User: How does this starting nanobody sit on its target, a PPE family protein from Mycobacterium tuberculosis?

Target: MHPMIPAEYISNIIYEGPGADSLFFAAEQLRLMYNSANMTAKSLTDRLGELQENWKGSSSDLMADAAGRYLDWLTKHSRQILETAYVIDFLAYVLSFITNLRYRRTTR

Nanobody: EVQLVESGGGLVQTGDSLRLSCAASGSISSNYSMAWFRQAPGKQRELVARVFANGRTLYADFAKVRFTISRDTAKQTVYLQMSSLRPEDTAVYYCAVIDGYYYYWGQGTQVTVSS

Predicted complex (target, then binder):
């Protein structure tokens, strides 16, 4: 069994403010990864095209097919990264809203 | 399609102030945010600040005191007011729009701070 983190510790992270900011920062890091993955996919596509200009035949076709599968995987995963960033943004937004409501109540 | 145009970069001296602007054109939802990133030579691109649709702001630690992000919703424009500039602030500054699953970048504007 994994040790349980005390609920008070998790609650204190949430209500002390930097928790939502940390999630927003994480979302931005994921968006940067998405951008990097897209640049990689473009670079591979360009290099493959250059290579195949002077290399023809069944070996070239097999290589292009394998590279195409990798590009499909990379595109799919980069899209998933962007979607994850969106979900994290949403969670961070909800967290910041809850934190503001609880802060106002505790300061009266 | 959304296009972003940054402006306001240039060469300044340590201690100077500079204001960057970025205008977004095209169709964007009513609940988007805008951000500034920077990339110094040989370094990874990093967040400077983000301003949300509801006015909330987020700053990197290095920017919290010296930089202010703001937006003009009517013009779809974001600003970055930079004060007390240092040589380590030298970088290309990029504007970005975050609109749900859509993510757009500008071409960047160079800021150079001489010692």
């Amino acid at each position: 069994m994994h040790p349980m983190i005390p609920a008070e510790y998790i609650s204190n992270i949430i209500y002390e403010g930097p928790g939502a900011d940390s999630l927003f920062f994480a979302a931005e890091q994921l968006r940067l990864m998405y951008n990097s993955a897209n640049m990689t996919a473009k670079s591979l596509t360009d290099r493959l095209g250059e290579l195949q200009e002077n290399w023809k035949g069944s070996s070239s076709d097999l290589m292009a097919d394998a590279a195409g599968r990798y590009l499909d995987w990379l595109t799919k995963h980069s899209r998933q990264i962007l979607e994850t960033a969106y979900v994290i943004d949403f969670l961070a937004y909800v967290l910041s809203f809850i934190t503001n409501l609880r802060y106002r109540r505790t300061t009266r | 399609e959304v296009q972003l145009v940054e402006s306001g970069g240039g060469l300044v001296q340590t201690g100077d102030s500079l204001r960057l602007s970025c205008a977004a054109s095209g169709s964007i939802s009513s609940n988007y945010s805008m951000a500034w990133f920077r990339q110094a030579p040989g370094k990874q691109r990093e967040l400077v600040a983000r301003v949300f649709a509801n006015g909330r702001t987020l700053y990197a630690d290095f920017a919290k005191v010296r930089f202010t992000i703001s937006r003009d919703t009517a013009k779809q424009t974001v600003y970055l007011q930079m004060s007390s500039l240092r040589p380590e602030d030298t970088a290309v500054y990029y504007c970005a729009v975050i609109d749900g699953y859509y993510y757009y970048w500008g071409q960047g504007t160079q800021v150079t701070v001489s010692s």

Expert: It lies against the target's helices. In its CDR2 loop, R50 forms salt bridges with target E28 and D89, despite the like charge of nearby target R31. Binder R56 pairs with target D21 and joins binder F52 and L58 around target F24. In CDR3, I98 and Y103 rest on target R31, and Y101 on target E83 and Y86. Framework residues cover target F25, E28 and L32.

Numbering is sequential along each chain, not by an antibody scheme. All structures and binding outcomes here are computed predictions, not measurements. Each round changes the parent, the best binder so far.

User: What do Y101->P and Y103->M do?

Expert: The design ranks better and becomes the parent. P101 keeps target Y86 but lets go of E83, and M103 still lies against target R31. Binder F52 gains target Y93, while some framework contact is lost. Proline may stiffen the loop usefully, but neither change is tested alone.

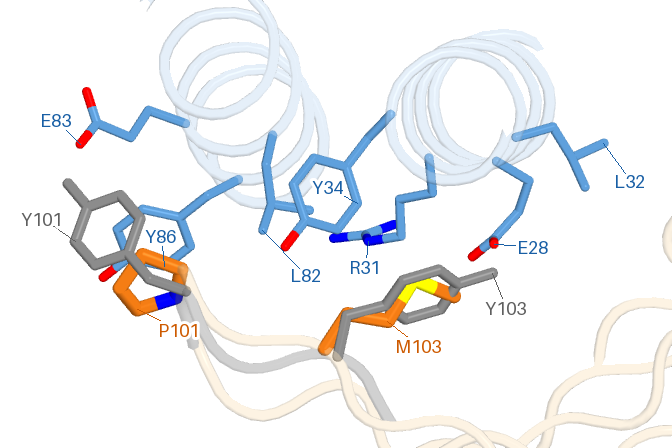
Y101->P and Y103->M near target R31, E83 and Y86, with old side chains gray, new ones orange and target residues blue. The close-ups each come from a single predicted structure, whose polar contacts are dashed; a bond that most other predictions lack is treated as absent in the text.

User: And F52->Y with I98->L?

Expert: Predicted binding is weaker, so the parent stays. L98 meets target R31 as isoleucine did, but Y52 loses target Y93, and binder R50 loses its salt bridge to target D89. The added hydroxyl may unsettle this corner.

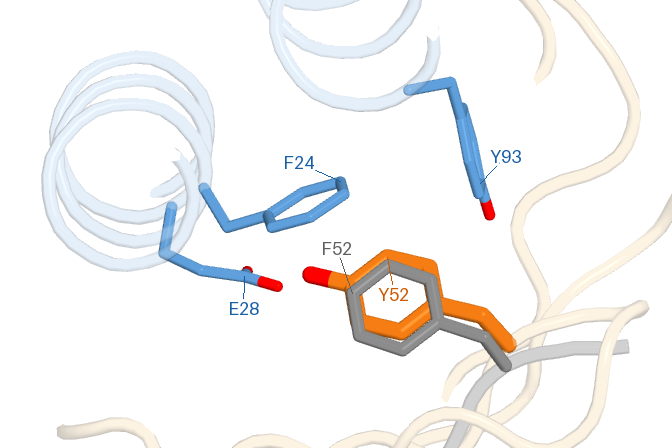
F52->Y beside target F24, E28 and Y93.

User: What about G100->F and M103->L?

Expert: This ranks worse, and both are dropped. F100 rests on target Y86, which glycine only grazed, L103 adds target Y34 and L82, and binder Y102 gains a backbone hydrogen bond to Y86. These gains leave the decline unexplained.

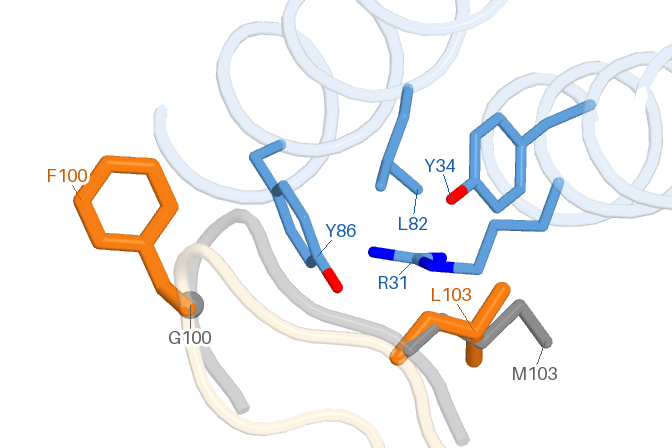
G100->F and M103->L among target R31, Y34, L82 and Y86.

User: How do I98->F and M103->I fare?

Expert: The modelled interaction gets much weaker. Both parent residues lean on target R31, and a rigid ring and a branched chain may fit poorly there. The variant has no reliable placement, so its contacts are unknown.

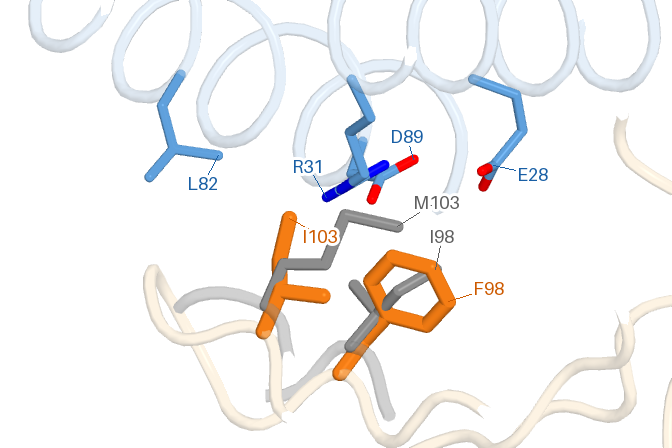
I98->F and M103->I near target E28, R31 and L82.

User: What happens with R50->K, L58->V and G100->A?

Expert: The design ranks far worse, with no clear binding position. Lysine keeps the charge but may not span target E28 and D89 as arginine does. Valine has less reach toward target F24 and F25.

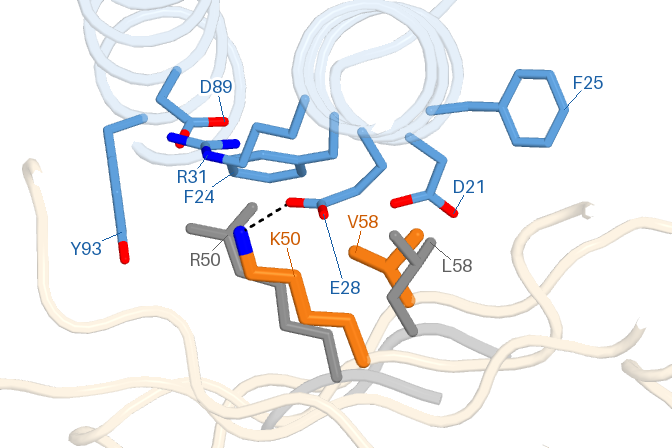
R50->K and L58->V near target F24, F25, E28 and D89.

User: And S33->A, I98->Y and G100->R?

Expert: This design is predicted to bind more tightly and becomes the parent, with all three carried forward. Y98 keeps target R31, reaches Y86 and hydrogen-bonds to E28. R100 forms a salt bridge with target E83 and lies along Y86. Binder D99, R100 and Y102 make backbone hydrogen bonds to Y86, while P101 eases away from it and M103 reaches target L82.

A33 makes no lasting contact, like the serine before it. Pairing with the target's acids plausibly drives the gain, though no change is isolated.

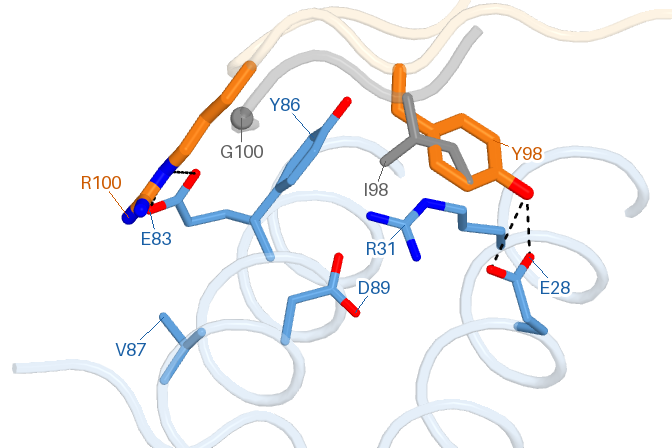
I98->Y and G100->R with target E28, R31, E83 and Y86.

User: What follows from Y98->T, R100->G and P101->Y?

Expert: Predicted binding is much weaker, and the placement is uncertain. Threonine is probably too short to reach target E28, and glycine cannot pair with target E83. The starting design has G100 and Y101 too, which casts some suspicion on T98.

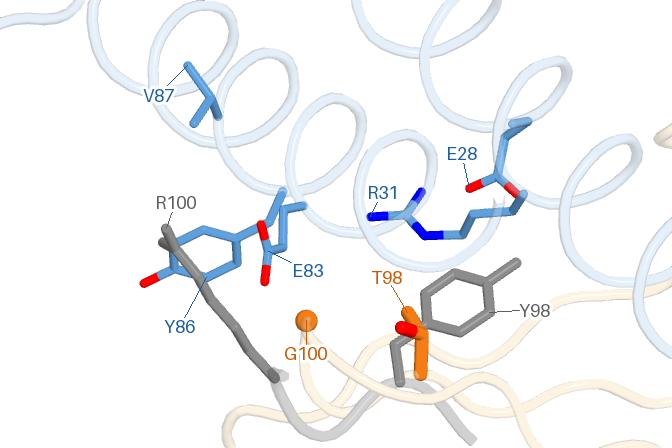
Y98->T and R100->G near target E28, R31, E83 and Y86.

User: How about L58->R and Y98->K?

Expert: It ranks far worse and finds no dependable position. Arginine puts a charge where leucine covers target F24 and F25. Lysine could pair with target E28, but it lacks the ring and may be repelled by target R31.

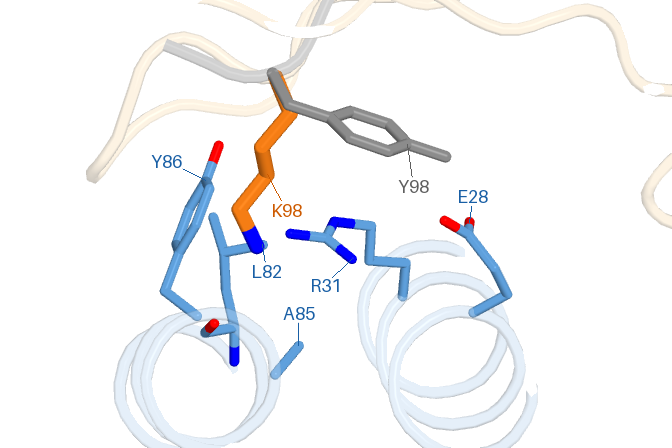
Y98->K, overlaid on the parent's pose, near target E28, R31 and Y86.

User: What do L58->V and Y102->R give?

Expert: A much weaker modelled interaction, with the geometry unresolved. Binder Y102 bonds to target Y86 through the backbone, which arginine could in principle preserve. L58->V recurs from another large drop, suggesting that leucine's length matters.

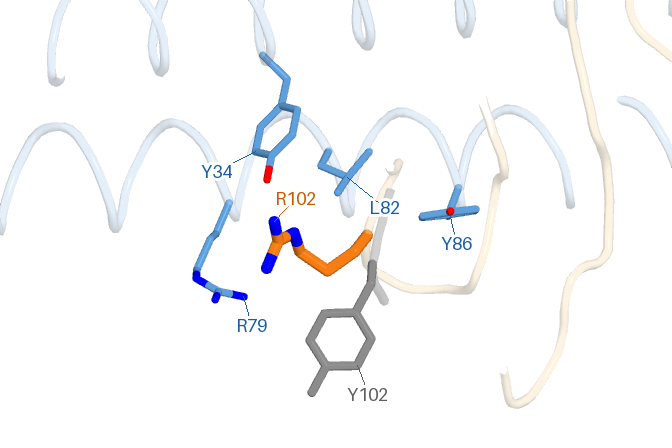
Y102->R, overlaid on the parent's pose, near target Y34, R79 and Y86.

User: And F52->G with R56->T?

Expert: The nanobody is predicted to bind far more weakly, and it sits differently. G52 gives up target F24 and Y93. T56 loses target D21, F24 and the parent's hydrogen bond to S96, and merely brushes E83. Together, these side chains seem to hold CDR2 in place.

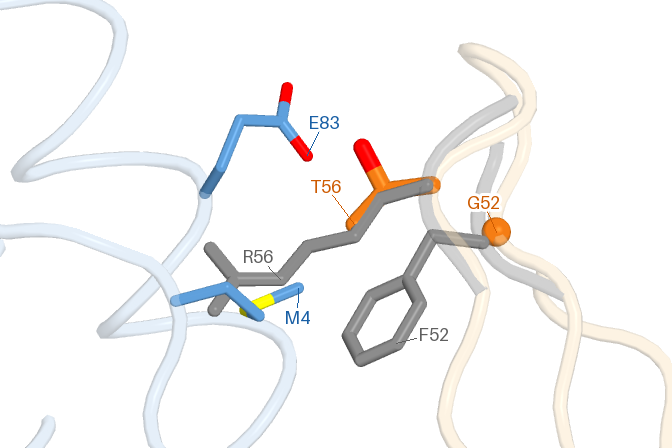
F52->G and R56->T near target M4 and E83, with the parent overlaid on the new pose.

User: What about R50->H, F52->L and Y59->E?

Expert: The variant ranks far worse, with no trustworthy pose. Histidine, shorter and mostly neutral, is unlikely to bridge target E28 and D89. Leucine offers target F24 and Y93 no ring, and glutamate brings negative charge toward an acid-rich surface, where Y59 only skims target F25.

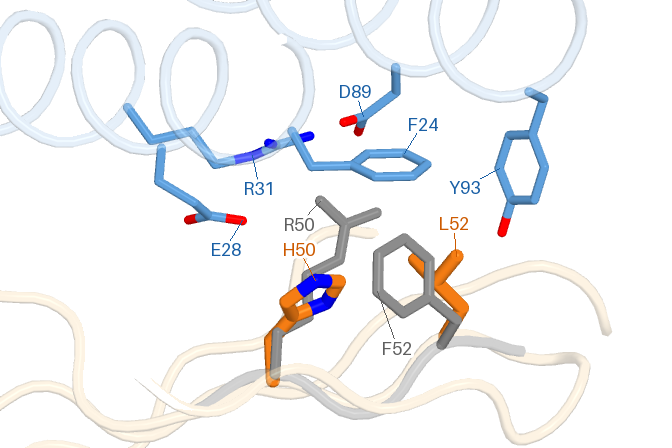
R50->H and F52->L, overlaid on the parent's pose, near target F24, E28, D89 and Y93.

User: How do R50->K, F52->L and R56->V turn out?

Expert: Predicted binding is far weaker, and the fit is undetermined. Valine cannot pair with target D21 or hydrogen-bond to S96 as arginine does. The other changes each appear in an earlier decline, so the blame cannot be divided.

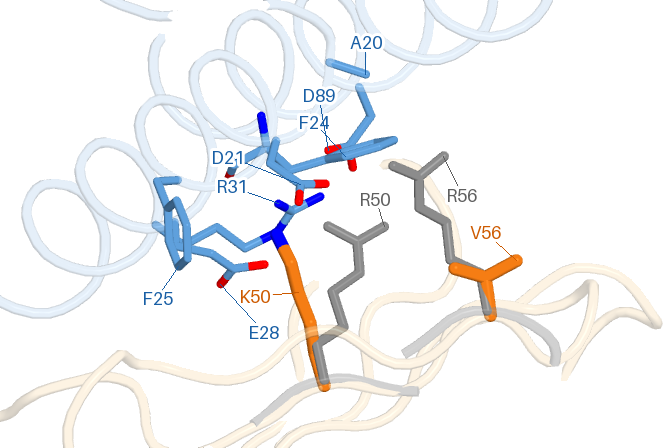
R50->K and R56->V, overlaid on the parent's pose, near target D21, E28 and D89.

User: And R56->Q with P101->G?

Expert: This ranks much worse, without a settled position. Glutamine can hydrogen-bond but has no charge for target D21. Binder P101 makes little contact, so any cost of glycine may come from a looser loop.

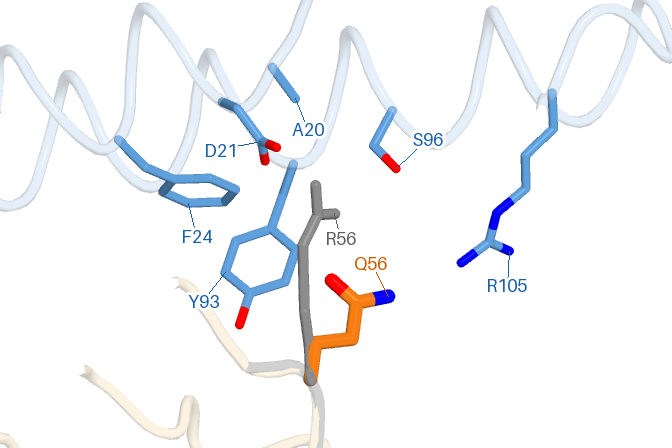
R56->Q, overlaid on the parent's pose, near target D21, F24 and S96.

User: What do R56->N, L58->D and R100->P do?

Expert: The modelled interaction gets far weaker, and no convincing pose emerges. The arginines that pair with target D21 and E83 are gone, and aspartate puts a like charge near D21. Proline also lacks the backbone NH, which may disturb bonding to target Y86.

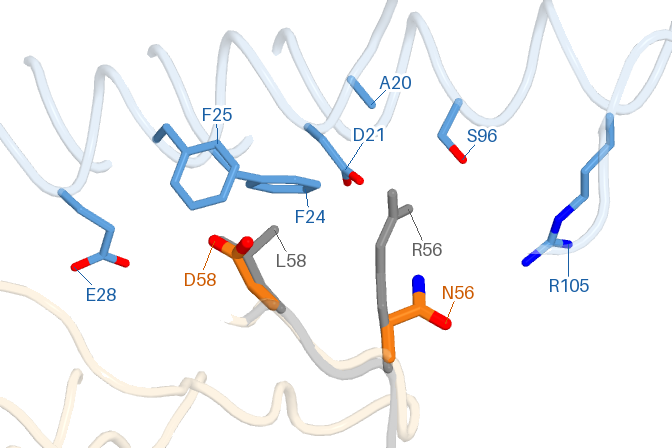
R56->N and L58->D, overlaid on the parent's pose, near target D21, F24 and F25.

User: What about R56->Y, Y59->W and R100->Y?

Expert: The design is predicted to bind much more weakly, with its position in doubt. Tyrosines could lie against target F24 and Y86, but cannot replace the salt bridges to D21 and E83. Tryptophan's part is unclear.

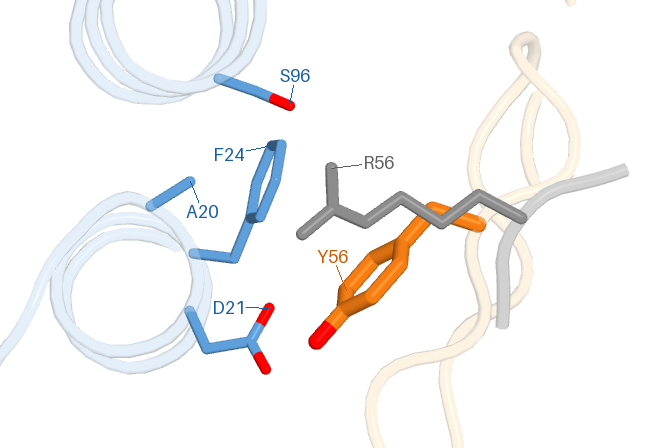
R56->Y, overlaid on the parent's pose, near target D21, F24 and S96.

User: And L58->Y, D99->N and R100->A?

Expert: It ranks far worse and cannot be placed reliably. Alanine forfeits the pairing with target E83, and tyrosine may crowd target F24 and F25. Asparagine could still make D99's backbone bond to target Y86.

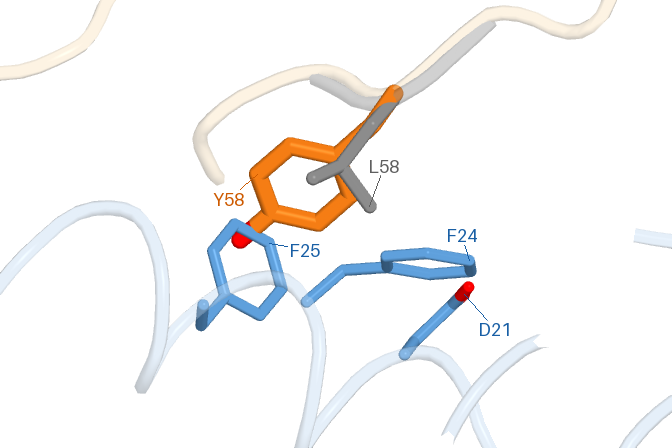
L58->Y, overlaid on the parent's pose, near target D21, F24 and F25.

User: How do R50->Y, L58->W and M103->E fare?

Expert: Predicted binding is much weaker, with no firm geometry. Tyrosine removes the charge facing target E28 and D89, and tryptophan may overfill leucine's space. Glutamate might attract target R31, but probably suits Y34 and L82 less than methionine does.

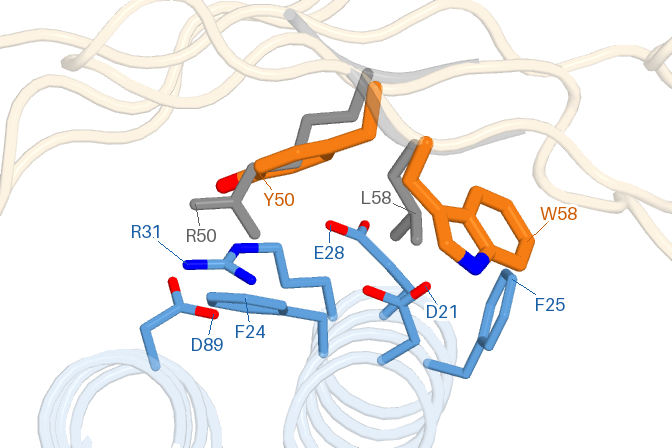
R50->Y and L58->W, overlaid on the parent's pose, near target F24, F25, E28 and D89.

User: And R100->G, Y102->D and M103->E?

Expert: The variant ranks far worse, and where it sits is unclear. CDR3 loses its partner for target E83 and gains acidic side chains, so repulsion is a plausible cause.

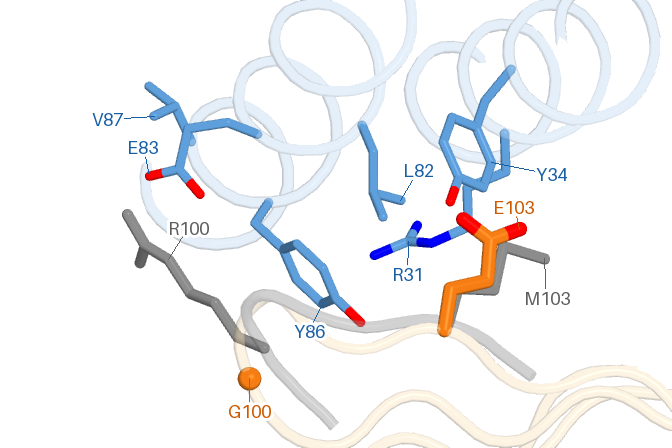
R100->G and M103->E, overlaid on the parent's pose, near target R31, L82, E83 and Y86.

User: Which design comes out best?

Expert: The parent from round six, carrying S33->A, I98->Y, G100->R, Y101->P and Y103->M. It ranks far better than the start, though its predicted interface is only moderately confident.

Final design: EVQLVESGGGLVQTGDSLRLSCAASGSISSNYAMAWFRQAPGKQRELVARVFANGRTLYADFAKVRFTISRDTAKQTVYLQMSSLRPEDTAVYYCAVYDRPYMYWGQGTQVTVSS

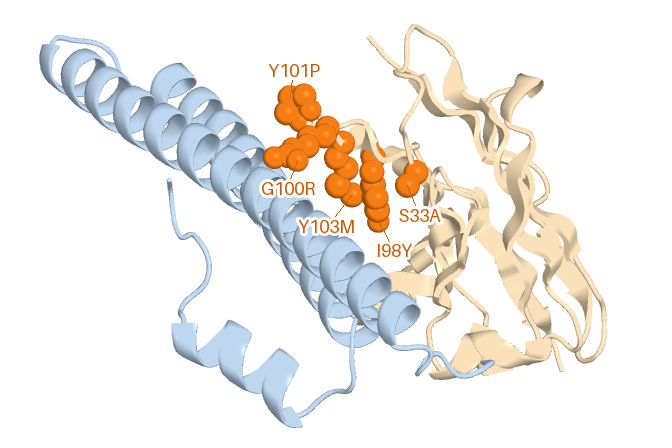
The whole final complex, with the target pale blue, the binder pale orange and side chains that differ from the start as orange spheres.

User: What does this target want from a binder?

Expert: The predictions favor arginines facing its acids: binder R50 for target E28 and D89, R56 for D21, and R100 for E83. They also favor nonpolar cover for its rings, with binder F52 on target F24 and Y93, and the medium-sized L58 on F24 and F25.

In CDR3, the favored arrangement has Y98 bonding to target E28, a backbone that bonds to target Y86, proline at 101, and flexible M103 against target R31, Y34 and L82.

The predictions argue against replacing those arginines, even with lysine at 50, against resizing or charging position 58, and against adding acids to the binding loops. Since changes always come in groups, these preferences are inferences at any single position.